# Binder design against a KTSC domain-containing protein

The target is a KTSC domain-containing protein from an unclassified Novosphingobium.

Target sequence: MLILGSSAIHAVKYDARSLVLTIWFQHGARGYDYFGVPQWVYDGLINAPSKGTYFNAFIKNQYRVAG

Starting minibinder: DEEEEEEEDDDAEESIRIAVAIFRENKRNIKRKFRKLLSSSSSLSAREARRILRKILRHMKKLFLNFKRRQLRKLLKKKKQ

Here is the predicted structure of the unmutated complex.
Amino acid sequence: MLILGSSAIHAVKYDARSLVLTIWFQHGARGYDYFGVPQWVYDGLINAPSKGTYFNAFIKNQYRVAG
Amino acid sequence: DEEEEEEEDDDAEESIRIAVAIFRENKRNIKRKFRKLLSSSSSLSAREARRILRKILRHMKKLFLNFKRRQLRKLLKKKKQ
């Protein structure tokens, strides 16, 4: 679990074996699992200047999700 | 799928401009990462690296185009009152 300094995203966890990205949003109580997320997508998120903007452009509505 | 984050959904044209900038920066960064891997790793051939990079760039373009289509649909929806 990696705590992010983002106004939109509180924390993330990434499992490279299963390709599952879990995101805890700043205003949400539960984590959301995104399935089939490649390593380069995760790497882009953690290095993005605006993690919320990156999420909206490259992750939101792009992968199957379960919360 | 369930919406997971509050959207600031007031300017699709600006959202596209921001996403273009992110797309360009992501492309530059992943190319740089692959150059570094080739220079520091003996286990990754140039042919295999090019194949992997091409696959990533194609996927990145697909994600960007999906986002752009969503923003364009928002714009068309606003014009259809």

Every structure and every effect on binding described here comes from computation, not from experiment.

## The helices and the N-terminal loop

Problem 1. After the binder swaps E6G+N26L, does predicted binding go down?

Solution. No, it goes up, and this candidate becomes the baseline, the design on which further swaps are made. In helix 1, Asn26 only grazes target Tyr54 and Phe58, whereas Leu26 settles against target Trp40 and Phe58. In the loop, Glu6 has no lasting partner, and Gly6 brushes target Ala8 and Asn56. Leucine plausibly suits the aromatic surface better than a polar amide, though either swap could be responsible.

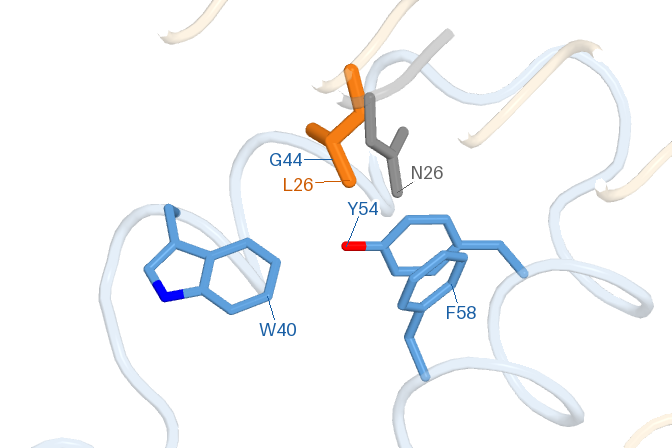
N26L beside target Trp40, Tyr54 and Phe58, with the old side chain gray, the new one orange and target residues blue. The close-ups each come from a single predicted structure, whose polar contacts are dashed; the text follows the consensus of the predictions, so the two can differ.

Problem 2. What does I18V+L63F do to predicted affinity?

Solution. It lowers it sharply, so the baseline stays. Binder Ile18 rests on target Thr53, and binder Leu63, in helix 2, on target Phe58 and Gln62. The candidate cannot be placed reliably. Valine may reach too little, or phenylalanine may crowd its site.

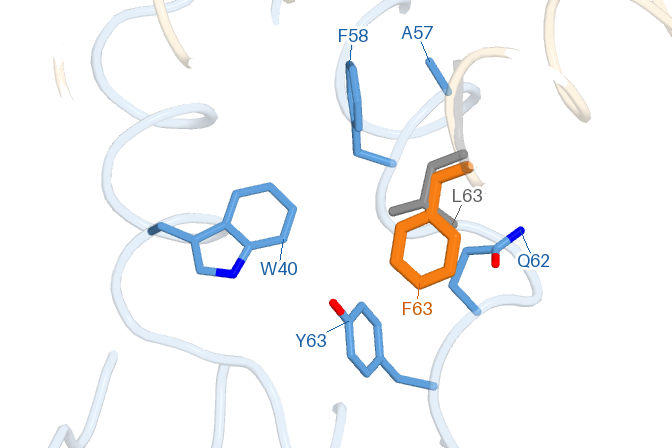
L63F near target Trp40, Phe58 and Gln62.

Problem 3. Would L26I+F67L be expected to bind any differently from the baseline?

Solution. Yes, far more weakly. Binder Leu26 lies against target Trp40 and Phe58, and binder Phe67 against target Asn56 and Ala57. No trustworthy complex emerges after the swaps. Both keep hydrophobic character, which suggests that shape matters at one or both positions.

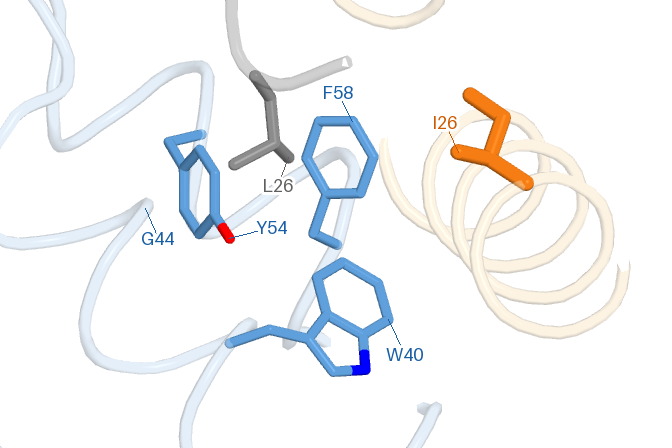
L26I laid onto the earlier pose, near target Trp40, Tyr54 and Phe58.

Problem 4. Can E5S+H59R be regarded as beneficial for modelled binding?

Solution. Yes, greatly, and both swaps enter the baseline. Loop residue Glu5 gives up a salt bridge to target Lys60, while Ser5 skims that lysine and target Phe25, Phe55 and Asn56. In helix 2, Arg59 keeps histidine's contact with target Trp40 and adds a hydrogen bond to target Gln62. Binder Phe67 also gains target Thr53. Arginine's length may let it pack and bond at once, but its share of the gain is unknown.

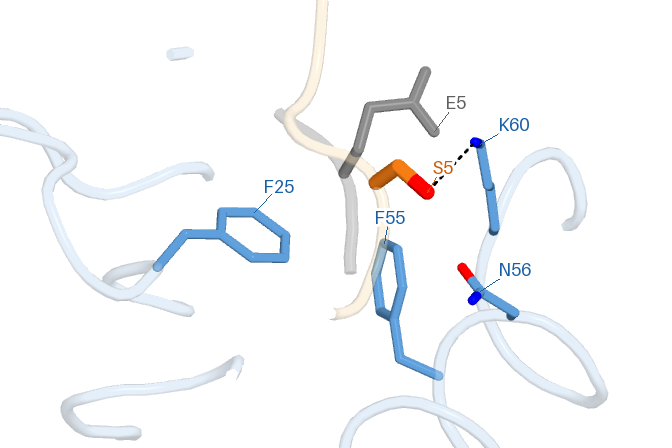
E5S among target Phe25, Phe55, Asn56 and Lys60.

Problem 5. Claim: I22L gives a better predicted binder than the baseline. Agree or disagree?

Solution. Disagree; it is far worse. In helix 1, Ile22 covers target Pro49, Thr53, Tyr54 and Phe58, and Leu22 trades Phe58 for target Ala48. Binder Glu3 gains a hydrogen bond to the backbone of target Asn61, and binder Leu26 reaches target Tyr54. These contacts do not explain the drop, though isoleucine's branching may fit better.

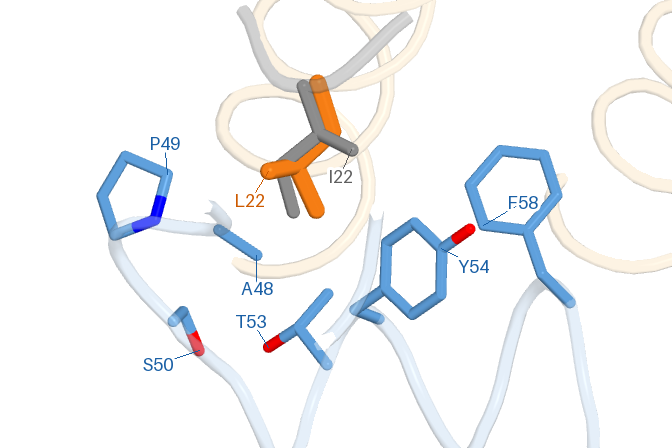
I22L near target Ala48, Pro49, Thr53, Tyr54 and Phe58.

Problem 6. After L63Y, does predicted binding go down?

Solution. Yes, steeply. Binder Leu63 fits against target Phe58 and Gln62, but with tyrosine the binder's placement becomes uncertain. A rigid aromatic ring is probably too bulky here, consistent with the candidate containing L63F.

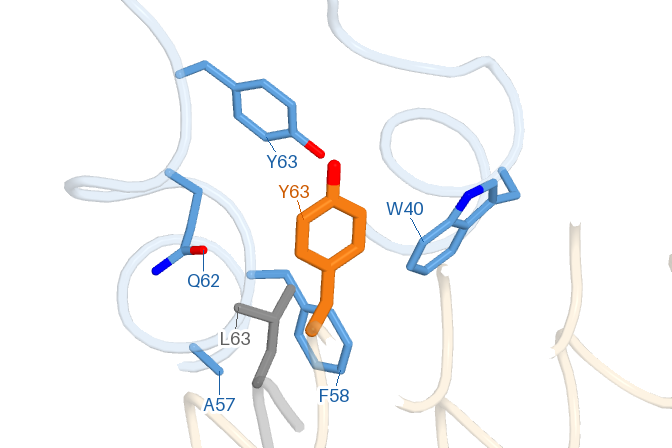
L63Y near target Trp40, Phe58 and Gln62.

Problem 7. What does I18T+I56Y do to computed affinity?

Solution. It lowers it greatly. Binder Ile18 and Ile56 lean on target Thr53 and Trp40 respectively, and the candidate finds no convincing arrangement. Added polarity at 18 or added bulk at 56 could be the cause.

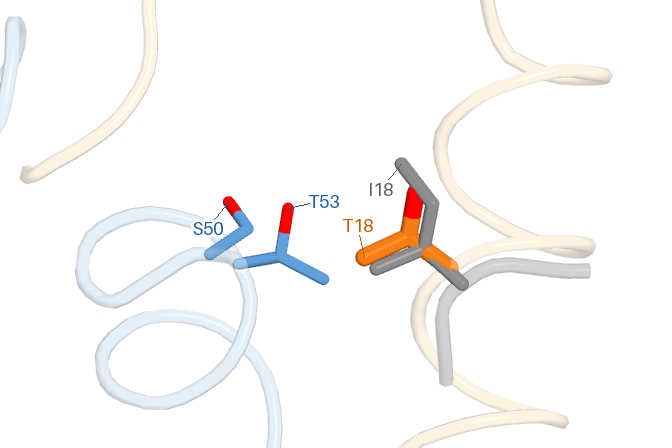
I18T beside target Ser50 and Thr53.

## The target's strands and the Trp40–Gln62 surface

Problem 8. Would E3V change predicted binding relative to the baseline?

Solution. Essentially no, and it is not kept. Loop residue Glu3 lies against target Tyr34 and hydrogen-bonds to it, while Val3 meets target Tyr32 instead. Either the bond is worth little or the new packing compensates.

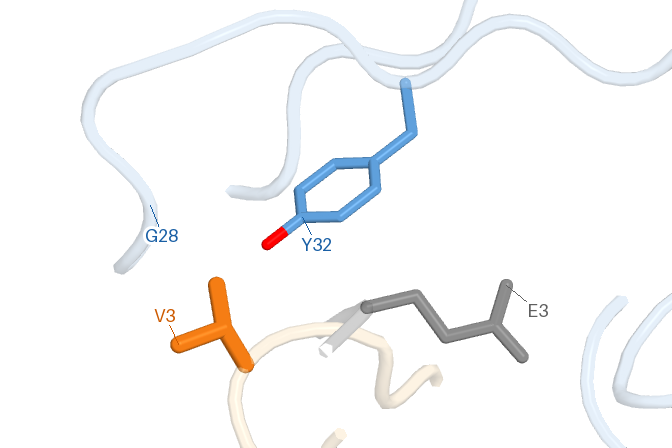
E3V near target Gly28 and Tyr32, with the old binder laid onto the new pose.

Problem 9. Can K33E+R59V be regarded as beneficial for predicted binding?

Solution. No, it is highly detrimental. Binder Lys33 forms a salt bridge with target Asp43, and binder Arg59 engages target Trp40 and Gln62. The candidate yields no dependable structure of the complex. Glutamate could repel the aspartate, and valine's short side chain cannot hydrogen-bond, so either swap may contribute.

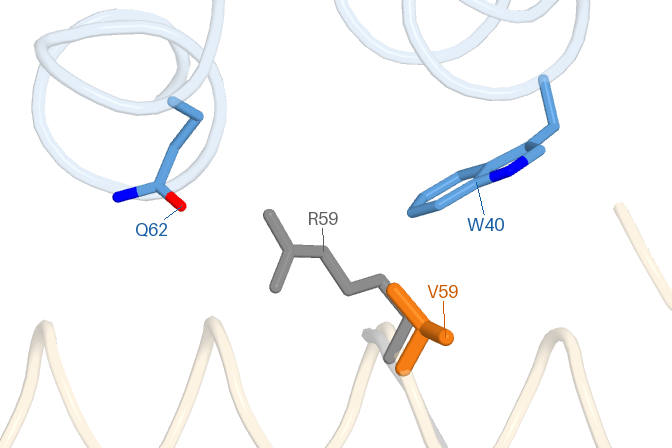
R59V laid onto the earlier pose, beside target Trp40 and Gln62.

Problem 10. Claim: R59H+L63H is predicted to bind better than the baseline. Agree or disagree?

Solution. Disagree; it fares much worse. Binder Arg59 and Leu63 together cover target Trp40, Phe58 and Gln62, and with two histidines the binding mode is unresolved. Earlier baselines accommodate His59, so suspicion falls on the polar ring at 63, although losing arginine may also cost.

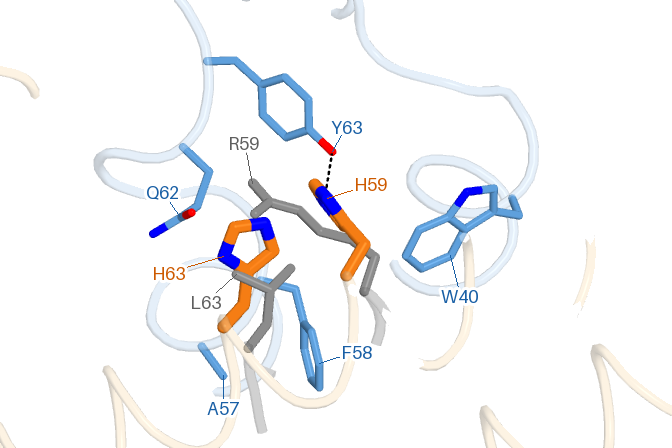
R59H+L63H near target Trp40, Phe58 and Gln62.

Problem 11. After S5T, does modelled binding go down?

Solution. No, it stays about level, and binder Ser5 is retained. Serine lightly touches target Phe25, Phe55, Asn56 and Lys60, while threonine brushes only Phe25 and Lys60. So loose a site apparently has room for either small alcohol.

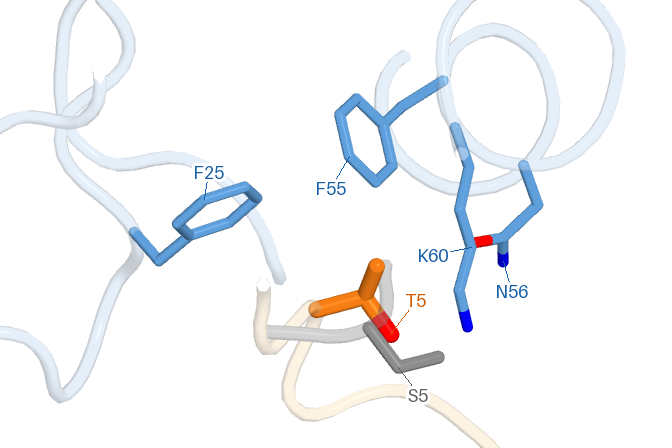
S5T among target Phe25, Phe55, Asn56 and Lys60.

Problem 12. What does E3M+L63M do to predicted affinity?

Solution. It lowers it substantially. Binder Met3 reaches target Phe25 in place of glutamate's bond to target Tyr34. Binder Met63 keeps target Phe58 and Gln62 and adds target Tyr63, but binder Phe67 loses target Thr53. Since position 3 tolerates valine, flexible Met63 is the likelier cause, though it is not tested alone.

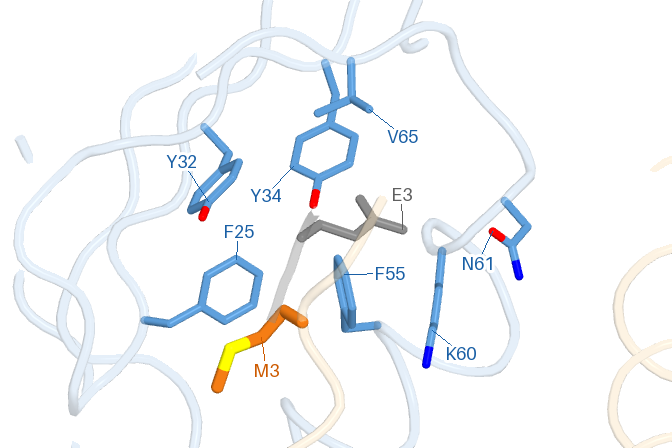
E3M near target Phe25, Tyr32, Tyr34 and Lys60.

Problem 13. Would I18M+F67N be expected to bind any differently from the baseline?

Solution. Yes, much more weakly. Binder Ile18 and Phe67 share target Thr53, and the ring also spans target Asn56 and Ala57. Where the candidate sits is unclear. A small amide may fail to replace the ring's broad face, or methionine may fit poorly.

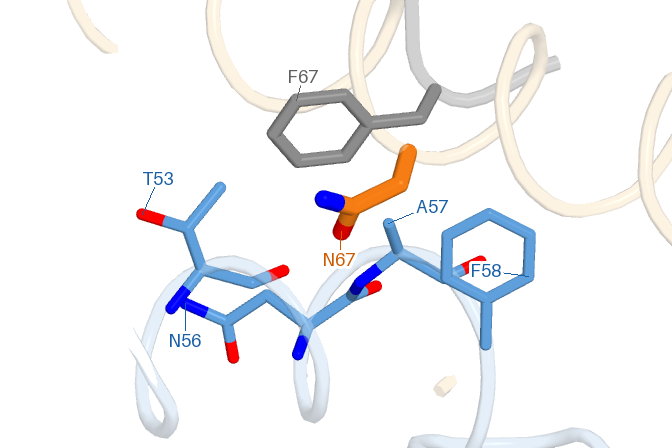
F67N laid onto the earlier pose, near target Thr53, Asn56 and Ala57.

Problem 14. Can M60A be regarded as beneficial for computed binding?

Solution. Yes, and it joins the baseline. In helix 2, Ala60 contacts target Trp40, as Met60 does. Elsewhere, binder Asp1 gains a salt bridge to target Arg30, and binder Glu7 meets target Asn56. Small, helix-favoring alanine may ease the fit around the tryptophan.

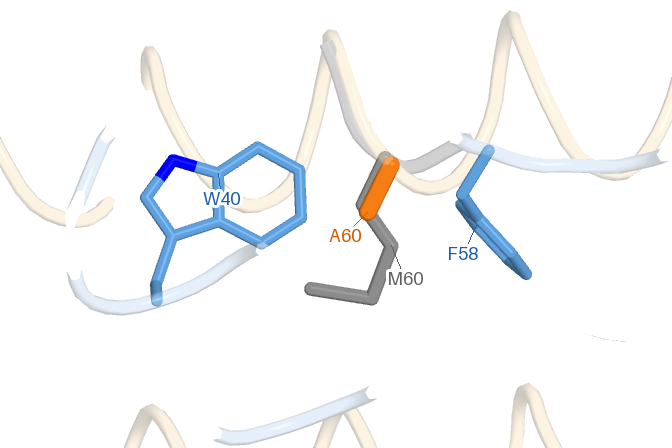
M60A beside target Trp40 and Phe58.

## The aromatic patch and its polar rim

Problem 15. Claim: E4Q+L26S improves on the baseline's predicted binding. Agree or disagree?

Solution. Disagree; it is far worse. Binder Leu26 nestles among target Trp40, Tyr54 and Phe58, whereas Ser26 scarcely reaches Tyr54. Binder Gln4 exchanges glutamate's packing against target Phe25 for glancing contact with target Phe55 and Lys60. The loop also loses its links to target Arg30, Tyr32 and Tyr34. Uncovering the aromatic patch is a plausible cause, but the swaps are confounded.

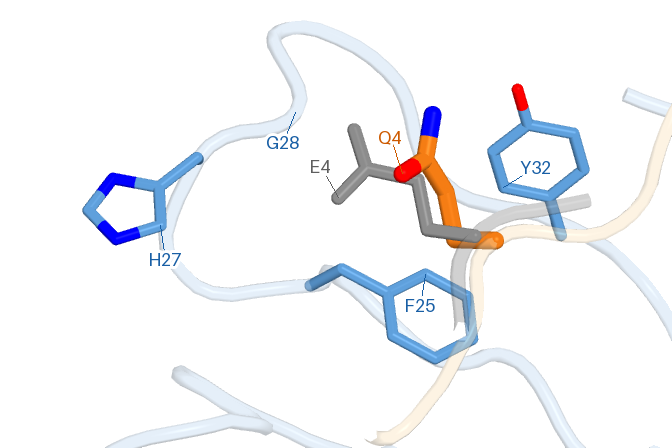
E4Q near target Phe25, His27 and Tyr32.

Problem 16. After F67W+R70Q, does predicted binding go down?

Solution. Yes, a long way. Binder Phe67 covers target Thr53, Asn56 and Ala57, but the larger Trp67 keeps only Ala57. Binder Gln70 loses arginine's hydrogen bond to the backbone of target Asn56. Binder Phe23 gains target Phe58, while binder Asp1 loses its salt bridge. Either swap could loosen this end of helix 2.

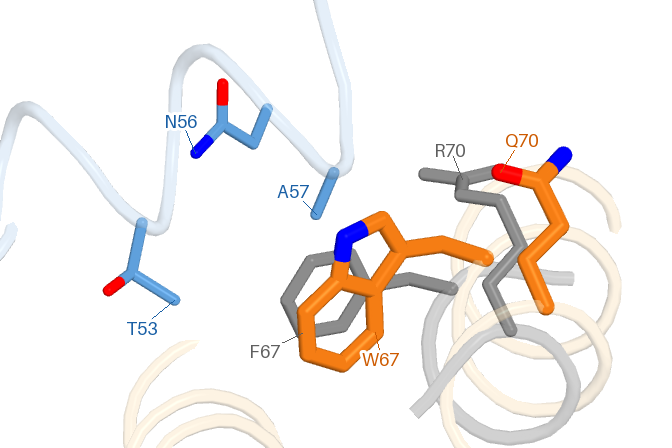
F67W+R70Q beside target Thr53, Asn56 and Ala57.

Problem 17. What does D1E+N29R do to expected affinity?

Solution. It lowers it severely. Binder Asp1 pairs with target Arg30, and binder Asn29, in helix 1, just grazes target Asn47. No credible bound arrangement remains. The contacts do not explain this, although glutamate preserves the charge, making arginine the more drastic change.

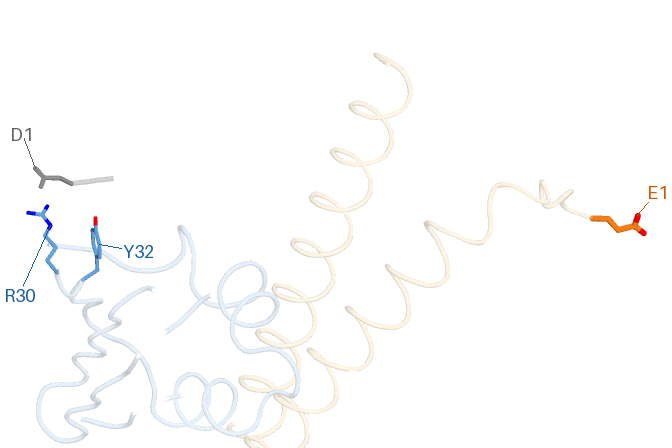
D1E laid onto the earlier pose, near target Arg30 and Tyr32.

Problem 18. Would L26A change modelled binding relative to the baseline?

Solution. Yes, it weakens it greatly. Binder Ala26 keeps none of leucine's contacts with target Trp40, Tyr54 and Phe58. Binder Ile22 picks up Phe58, and binder Glu7 leaves target Asn56. This lone swap suggests that the patch needs a sizeable hydrophobic side chain, in keeping with the asparagine and serine results.

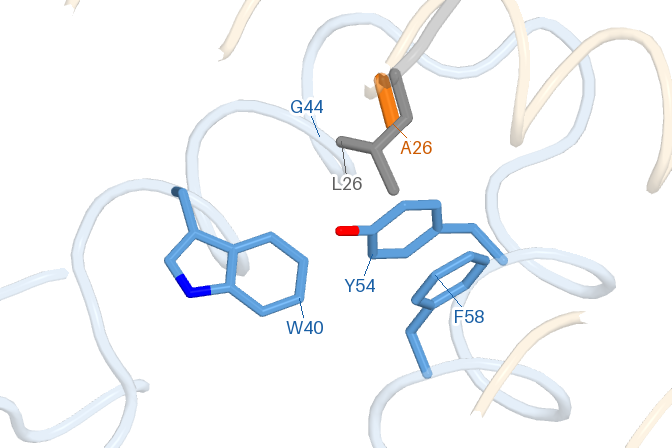
L26A near target Trp40, Tyr54 and Phe58.

Problem 19. Can E3Q be regarded as beneficial for predicted binding?

Solution. No, it is inconsequential, and the baseline stands. Binder Glu3 engages target Tyr34 and Lys60, whereas Gln3 merely skims target Asn56. Binder Asp1, Glu2 and Glu4 also lose their respective links to target Arg30, Tyr32 and Phe25. These loop contacts therefore seem to contribute little.

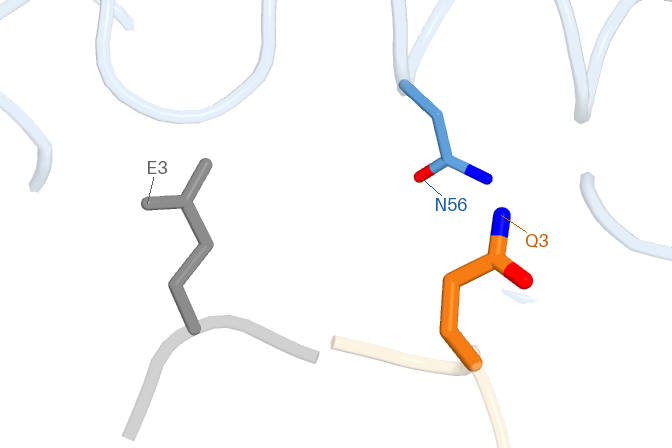
E3Q near target Asn56, with the old binder laid onto the new pose.

## The whole interface

The best design carries E5S+E6G+N26L+H59R+M60A. It is predicted to bind far better than the start, and its interface is modelled with confidence.

Final sequence: DEEESGEEDDDAEESIRIAVAIFRELKRNIKRKFRKLLSSSSSLSAREARRILRKILRRAKKLFLNFKRRQLRKLLKKKKQ

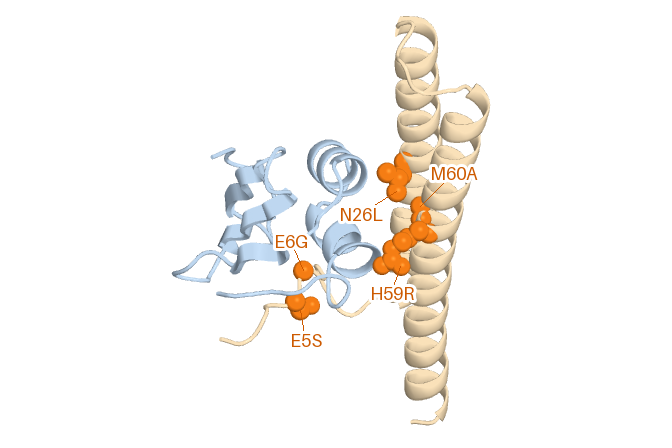
The final complex, with the target pale blue, the binder pale orange and side chains that differ from the start as orange spheres.

The predictions favor closely fitted aliphatic side chains over target Trp40, Tyr54 and Phe58. Single swaps support binder Ile22, Leu26 and Leu63, along with a small Ala60. Evidence from paired swaps is less certain, but points to binder Ile18 on target Thr53, binder Ile56 on target Trp40, and binder Phe67 across target Thr53, Asn56 and Ala57.

Around this core, again on paired evidence, the predictions favor long, positively charged binder residues: Arg59 for target Trp40 and Gln62, Lys33 for target Asp43, and Arg70 for the backbone of target Asn56. The binder's loop keeps small Ser5 and Gly6, the latter making a backbone hydrogen bond with target Asn56, and tolerates valine or glutamine at 3 and threonine at 5.

The changes to avoid in the binder are shrinking position 26, placing a ring at 63 and, probably, making the core polar or reversing the charge at 33. Even exchanging isoleucine for leucine at 22 carries a large predicted cost, so side-chain shape deserves as much care as hydrophobicity.